Student: What is the target, and where does the binder sit?

Tutor: It is the regulator of nucleoside diphosphate kinase from Sphingobacteriaceae, possibly just one domain. A nanobody is modelled against a patch of strands, loops and a short helical stretch. All structures here are predictions, and the outcomes are computed from them rather than measured.

Student: These are the sequences, each numbered sequentially along its chain.

Target: MKTEQLVITKKEYDLLLNHLKLSSRLSDFNKNKLHNELKTAKVVSKQDLPEDAIVIDALVTIRDVESKQEFTFHLVAPEQANMKLNKLSVLAPIGIALLGYTSGALVDWEMPNGVKKFEVVKVGQVAPEKNEVA

Starting nanobody, our initial reference: QVQLQESGGGLVQAGGSLRLSCAASGTIRNLFLMGWYRQAPGKERELVAGIIIFGMLYYADSVKSRFTISRDNAKNTVYLQMNSLKPEDTAVYYCAAQDSSIRPRTYWGQGTQVTVSS

In silico complex, binder last:
């Protein structure tokens, strides 16, 4: 159970820590969860990240445990967010919930409409490439 | 394949309210976003409000607190309640559904005109 250890770079660690310290919108549930996760996080260089670690620029497929629907999207830096391309800011609720986890993880997070449980089905790293085929 | 049909547009005086409806049919699984764009004359189409995966909600800053998006899953219908309308809200409003994939596809309705008079 328990303790799934976040494996993240310094960049992601600082982003999550700053969000924990400065966000007025974190629920008590999410604040406690994030605090505990950062307390035990393993901070590594980019080269030492597991292939399936969710970091900025990851392509993620998750499954809603309740509905069993799967969703695929990119987690990106906030300035690169683009709804037309399924690019969500890493600072969006789902991004904060997933950052630092690996495939196979079960993640609970309180979203604006309640606590959701989802499974990380697949994580890919997206190299800088064109977002369109042609 | 998703088909979208909007309704509820019309002419209303500033300060008034309208409720737009978008009925969806066809394959509506695994959607990343379903919501409303608008396009005013001479401007680009912009996302106004959306229901995103896991019920996350998006509102453009220009409509925050005045517009409310909601969904009736039994009817596969998305609503946009528009209150305190301003002339600047005048536009063609398009329902949109976007799938969740690495190369997302967006399905569009035909649009419904909203005109807010001074």
């Amino acid at each position: 159970m328990k303790t799934e250890q976040l494996v993240i770079t310094k960049k992601e660690y600082d982003l999550l820590l700053n969000h924990l310290k400065l966000s007025s919108r974190l629920s008590d549930f999410n604040k406690n969860k994030l605090h505990n996760e950062l307390k035990t996080a393993k901070v590594v260089s980019k080269q030492d990240l597991p292939e399936d670690a969710i970091v900025i620029d990851a392509l993620v497929t998750i499954r809603d445990v309740e509905s069993k629907q799967e969703f695929t999207f990119h987690l990106v830096a906030p300035e690169q967010a683009n709804m037309k391309l399924n690019k969500l800011s890493v600072l969006a609720p789902i991004g904060i919930a997933l950052l630092g986890y690996t495939s196979g993880a079960l993640v609970d997070w309180e979203m604006p409409n309640g606590v959701k449980k989802f499974e990380v089905v697949k994580v890919g790293q997206v190299a800088p490439e064109k977002n369109e085929v042609a | 394949q998703v088909q979208l049909q909007e309704s509820g547009g019309g002419l209303v005086q500033a300060g008034g309210s309208l409720r737009l409806s978008c009925a969806a049919s066809g394959t509506i699984r695994n959607l990343f976003l379903m919501g409303w764009y608008r396009q005013a004359p001479g401007k680009e189409r912009e996302l106004v409000a959306g229901i995103i995966i896991f019920g996350m909600l998006y509102y453009a800053d220009s409509v925050k607190s005045r517009f409310t998006i909601s969904r009736d899953n039994a009817k596969n219908t998305v609503y946009l309640q528009m209150n305190s309308l301003k002339p600047e809200d005048t536009a063609v409003y398009y329902c949109a559904a976007q799938d969740s994939s690495i190369r997302p596809r967006t399905y569009w309705g035909q649009g419904t005109q909203v005109t807010v008079s001074s």

What does Tyr58Ser+Ser100Leu do to the nanobody?

Tutor: Tyr58 in CDR2 grazes target Met83, while Ser100 in CDR3 rests on target Phe71 and hydrogen-bonds to Thr72's backbone. The mutant is predicted to be severely damaging. No reliable pose emerges, and either substitution could be responsible.

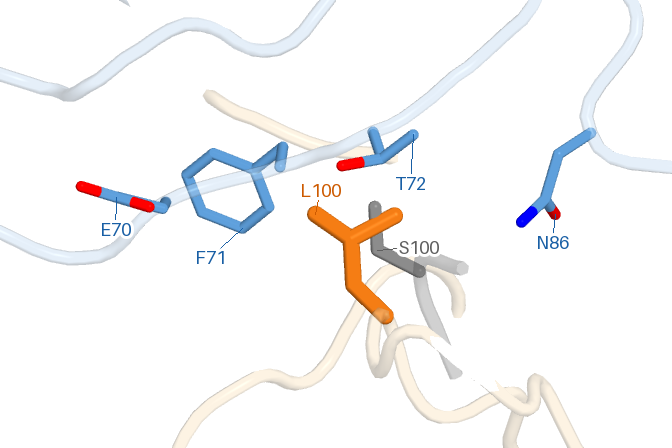
Ser100Leu overlaid on the earlier pose near target Phe71 and Thr72, with old side chain gray, new orange and target blue. Here and below, any dashes link polar atoms that lie close in one sampled model; only those that persist from model to model count as bonds in the text.

Student: And Gly55Asp+Ile102Glu?

Tutor: Gly55 in CDR2 brushes target Asn113, and Ile102 in CDR3 lies against target Leu59. This pair is predicted to be strongly advantageous and becomes the reference. Asp55 hydrogen-bonds to Asn113, and Glu102 keeps the Leu59 contact. Their separate contributions are unresolved.

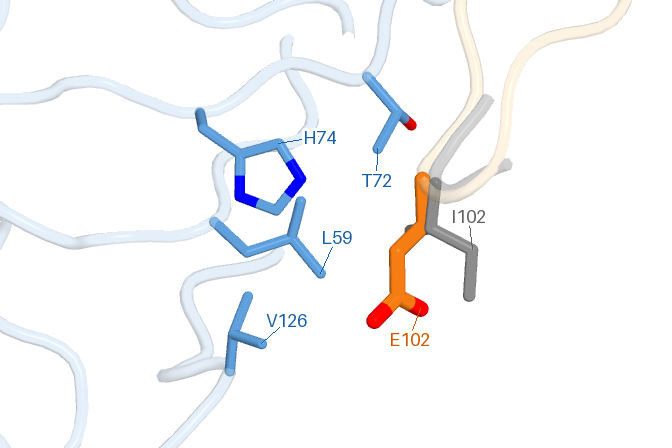
Ile102Glu near target Leu59 and Thr72.

Student: What about Phe54Trp?

Tutor: Phe54 in CDR2 nestles among target Ile62, Phe71, Phe73, Ile94, Met111 and Phe118. Tryptophan is predicted to be tolerated, and the reference stays. It trades the first three partners for Ala97 and Trp109, perhaps an even exchange.

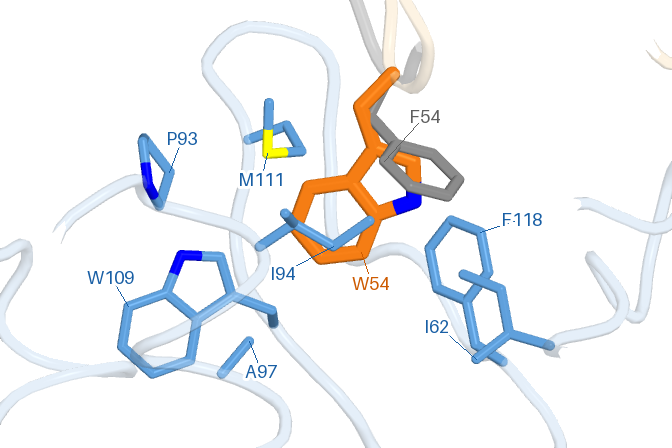
Phe54Trp among target Ile94, Trp109, Met111 and Phe118.

Student: How does Glu102Tyr fare?

Tutor: Glu102 leans on target Leu59. The swap is predicted to be damaging. Tyrosine touches the same residue, so contacts do not explain the loss.

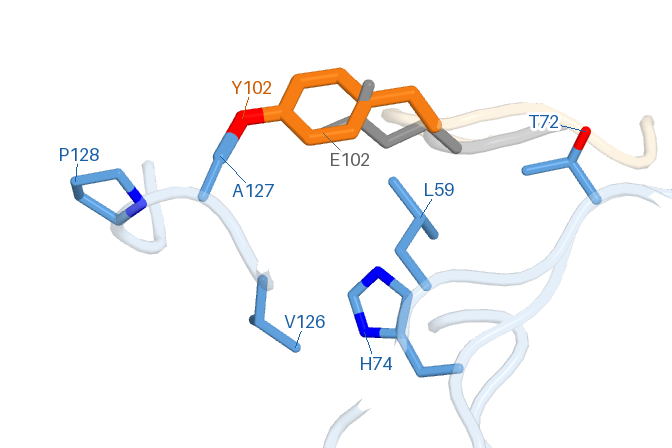
Glu102Tyr near target Leu59 and His74.

Student: And Glu102Leu?

Tutor: Starting from that same contact, leucine is also predicted to be damaging. It reaches target Thr72 as well as Leu59, so charge may matter more here than nonpolar packing.

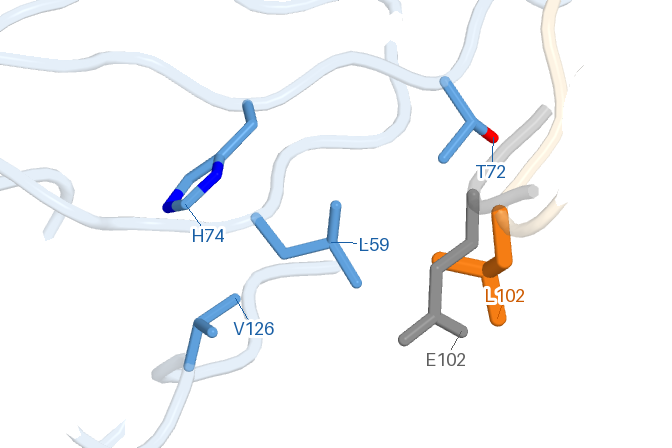
Glu102Leu beside target Leu59 and Thr72.

Student: What happens with Asn30Arg in CDR1?

Tutor: Asn30 hydrogen-bonds through its backbone to target Gln69, and also bonds to Glu70's backbone. The prediction is that arginine is damaging. It merely skims Glu70, probably being too long to preserve those bonds.

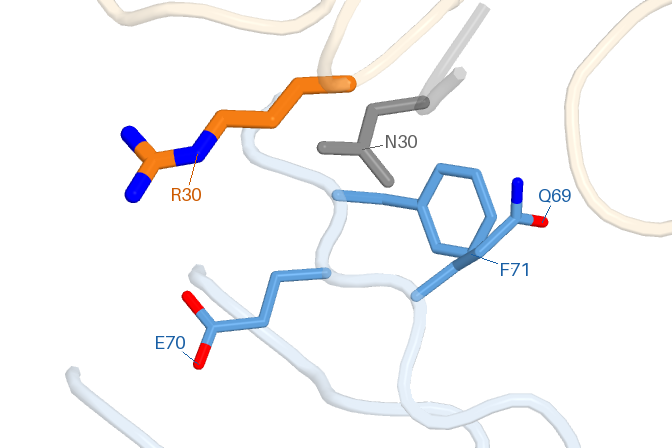
Asn30Arg beside target Gln69 and Glu70.

Student: Leu31Val+Ser100Lys?

Tutor: Leu31 in CDR1 lightly touches target Phe71, and Ser100 holds Thr72's backbone. Together the substitutions are predicted to be highly damaging, with no dependable pose. Ser100 may resist enlargement, though Leu31Val clouds that inference.

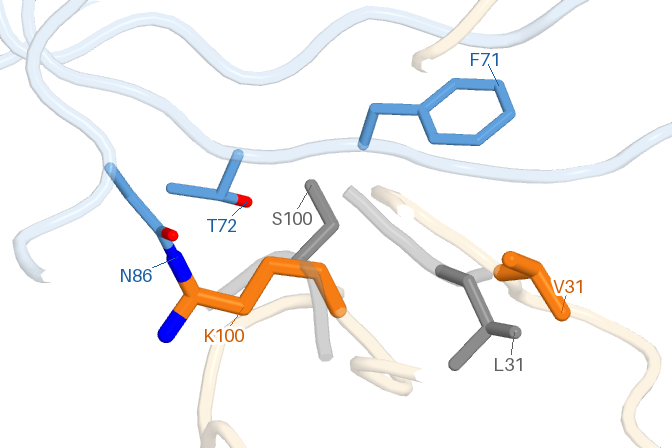
Leu31Val+Ser100Lys near target Phe71 and Thr72.

Student: What of Ser101Thr?

Tutor: Ser101 in CDR3 hydrogen-bonds through its backbone to target Asn86. Threonine is predicted to be neutral and is not kept. The bond survives, presumably because it needs no particular side chain.

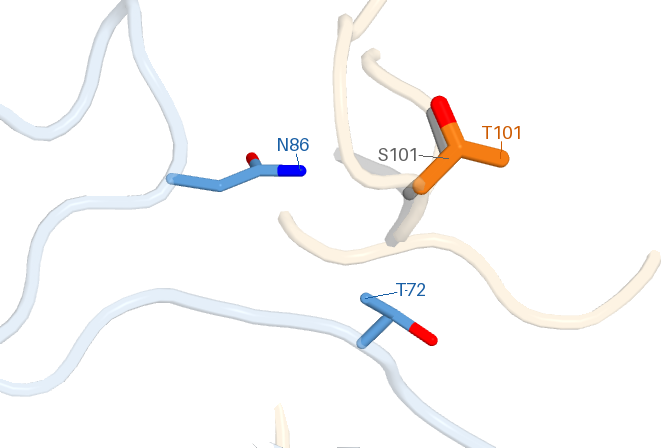
Ser101Thr near target Thr72 and Asn86.

Student: How about Gln98Arg?

Tutor: Gln98 in CDR3 lies along target Lys84, hydrogen-bonding to Asn86 and the backbones of Met83 and Lys84. This mutant is predicted to be advantageous, making it the reference. Arginine keeps all but the Met83 bond. Elsewhere, nanobody Ser101 loses its Asn86 bond, but Glu102 gains a salt bridge to target Lys122, which may explain the benefit.

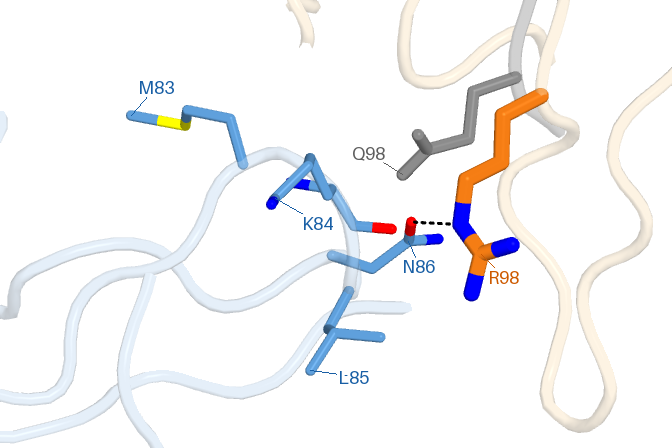
Gln98Arg beside target Met83, Lys84 and Asn86.

Student: And Ile52Leu+Tyr58Ser?

Tutor: Both CDR2 residues meet target Met83, Tyr58 only faintly. The combination is predicted to be very damaging. Both replacements contact Met83, and nanobody Leu47 loses target Lys84, which hardly explains so large a drop.

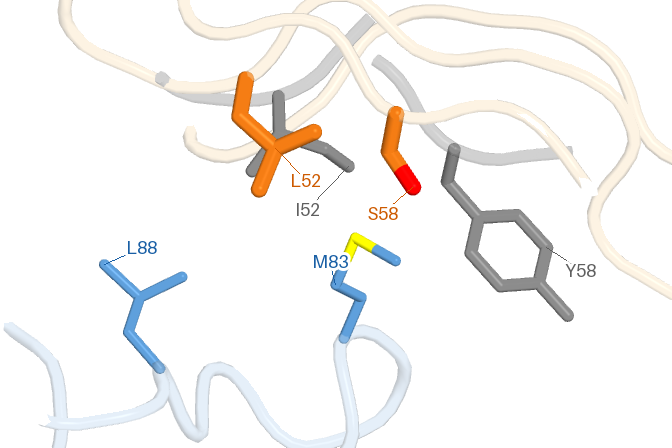
Ile52Leu+Tyr58Ser near target Met83 and Leu88.

Student: What does Arg98Ala do?

Tutor: Arg98 hydrogen-bonds to target Asn86 and Lys84's backbone. Truncating it is predicted to be severely damaging. Alanine makes no lasting contact, and nanobody Phe32 and Ile53 lose target Leu88, suggesting that the long polar side chain steadies the wider interface.

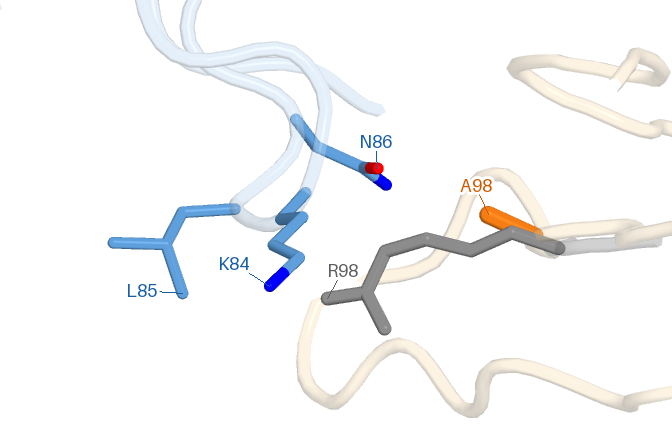
Arg98Ala near target Lys84 and Asn86.

Student: Asp55Gly+Ser101Thr?

Tutor: Asp55 bonds to target Asn113, and Ser101 now just brushes target Thr72. The pair is predicted to be tolerated, without replacing the reference. Thr101 still brushes Thr72, while glycine loses the bond. That bond seems dispensable, hinting that Glu102 supplied most of the earlier gain.

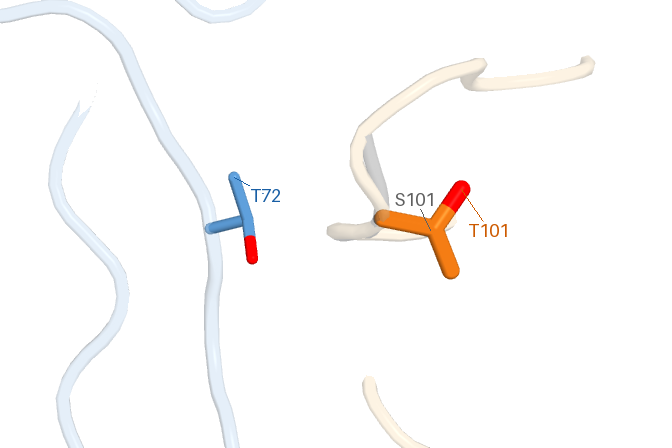
Ser101Thr beside target Thr72.

Student: What about Phe54Tyr?

Tutor: Phe54 sits in the target's nonpolar pocket around Ile94, Met111 and Phe118. Adding a hydroxyl is predicted to be advantageous, and this becomes the reference. Tyrosine keeps those three partners, leaves Ile62, Phe71 and Phe73, reaches Lys116 and hydrogen-bonds to Asp64. That bond probably supplies what phenylalanine and tryptophan lack.

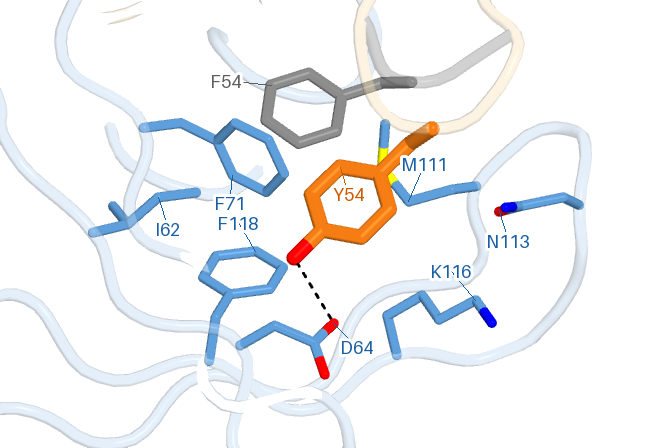
Phe54Tyr among target Asp64, Met111, Lys116 and Phe118.

Student: And Met56Phe+Tyr58Asn?

Tutor: Met56 in CDR2 covers target Pro93, Ile94 and Pro112, and Tyr58 rests on Met83. The mutant is predicted to be badly damaging, yielding no credible pose. A rigid ring at 56 or a missing ring at 58 could be the cause.

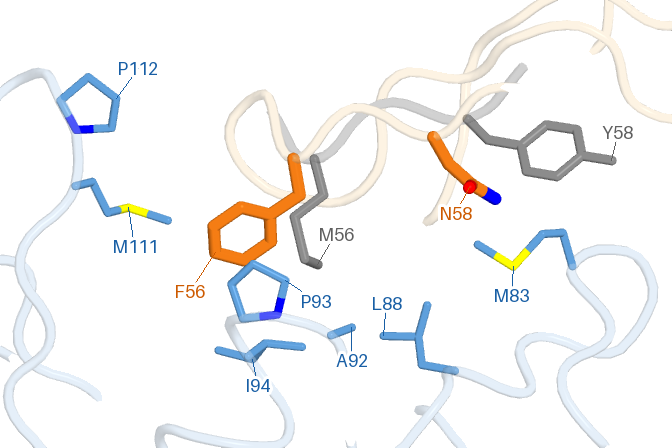
Met56Phe+Tyr58Asn near target Met83, Pro93 and Ile94.

Student: How does Leu33Val+Arg98His turn out?

Tutor: Leu33 in CDR1 grazes target Met83, while Arg98 bonds to Lys84 and Asn86. Changing both is predicted to be strongly damaging. Valine packs against Met83, and histidine touches Lys84 but makes neither hydrogen bond. Shorter reach would echo the alanine result, though valine may contribute.

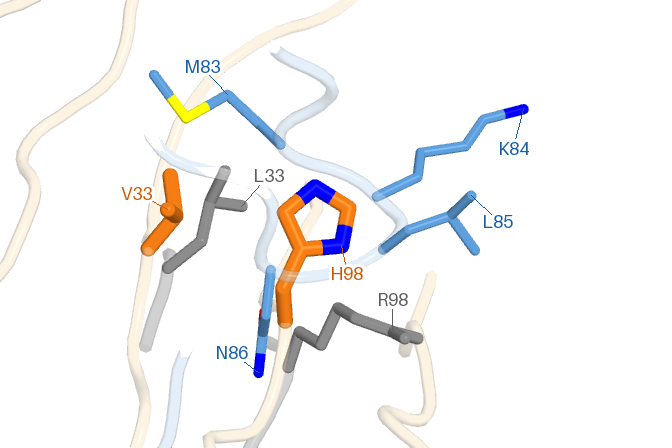
Leu33Val+Arg98His near target Met83, Lys84 and Asn86.

Student: Ser100Tyr?

Tutor: Ser100 touches target Phe71 and bonds to Thr72's backbone through both its hydroxyl and its own backbone. Tyrosine here is predicted to be severely damaging. The pose shifts, and the ring meets target Leu59, Thr72, Phe73, Asn86 and Glu129 without those bonds. Its bulk probably prevents the close backbone pairing.

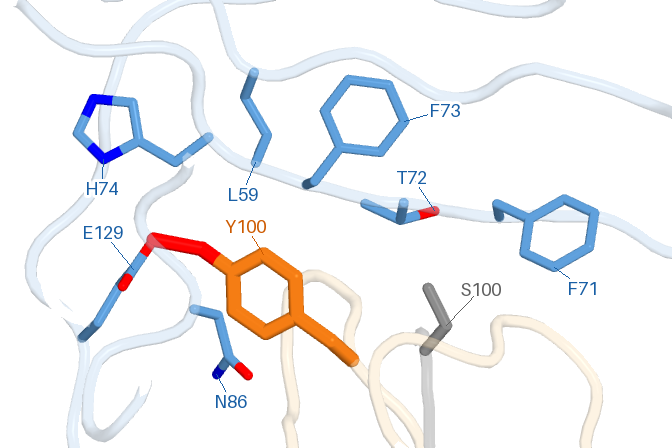
Ser100Tyr among target Leu59, Thr72, Phe73 and Asn86.

Student: What about Asp55Tyr?

Tutor: Asp55 now lies against target Asn113. The substitution is predicted to be highly damaging. Tyrosine contacts Met111 instead, while nanobody Tyr37 and Leu47 lose target Lys84. Since glycine is tolerated, bulk is a likelier cause than lost charge.

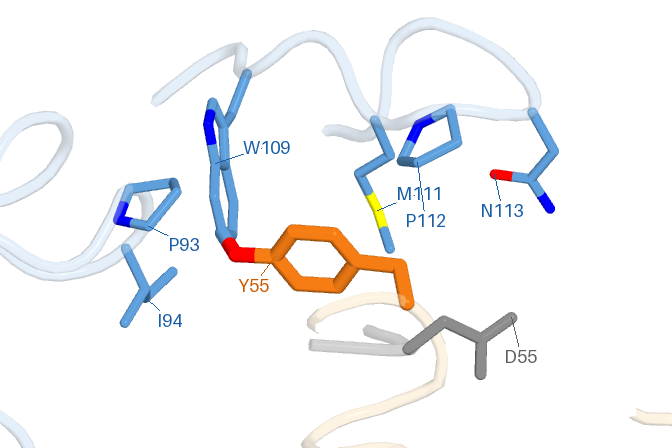
Asp55Tyr near target Met111 and Asn113.

Student: And Ile52Leu alone?

Tutor: Ile52 presses against target Met83. Leucine is predicted to be tolerated, leaving the reference unchanged. It keeps that contact, which points to Tyr58Ser as the trouble in their earlier pairing, although the reference has since changed.

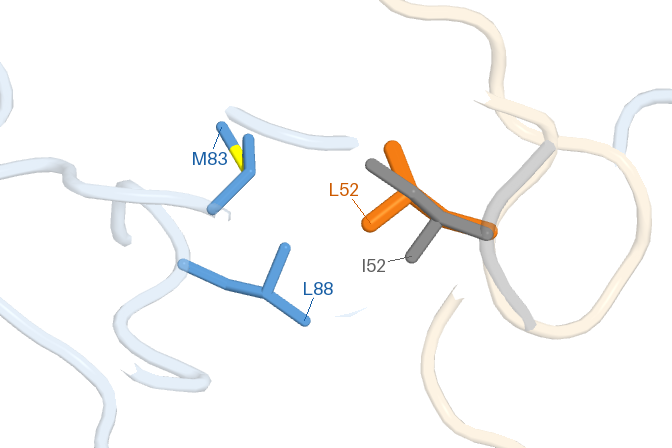
Ile52Leu near target Met83 and Leu88.

Student: Which design comes out best overall?

Tutor: The one carrying Phe54Tyr+Gly55Asp+Gln98Arg+Ile102Glu. It is predicted to be strongly advantageous over the start, with a confidently modelled interface.

Final nanobody: QVQLQESGGGLVQAGGSLRLSCAASGTIRNLFLMGWYRQAPGKERELVAGIIIYDMLYYADSVKSRFTISRDNAKNTVYLQMNSLKPEDTAVYYCAARDSSERPRTYWGQGTQVTVSS

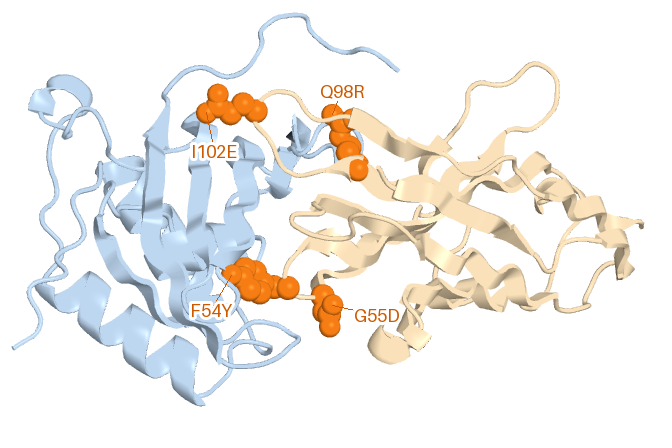
The final complex, target pale blue and nanobody pale orange, with side chains that differ from the start as orange spheres.

Student: So what does this target want from a binder?

Tutor: The predictions favor an aromatic ring at nanobody position 54, ideally tyrosine, filling the target's Ile94, Met111 and Phe118 pocket while bonding to Asp64. They favor a long hydrogen-bond donor at 98, best arginine, for target Lys84 and Asn86, and glutamate at 102 within reach of target Lys122. Small polar residues, Ser100 and Asn30, suit the exposed backbone of target Thr72 and Glu70.

Around target Met83, isoleucine or leucine serves at 52, and Tyr58 seems worth keeping, though it is only ever changed alongside another residue. Position 101 accepts serine or threonine. The predictions argue against bulk at 55 or 100, short side chains at 98, arginine at 30, and leucine or tyrosine at 102.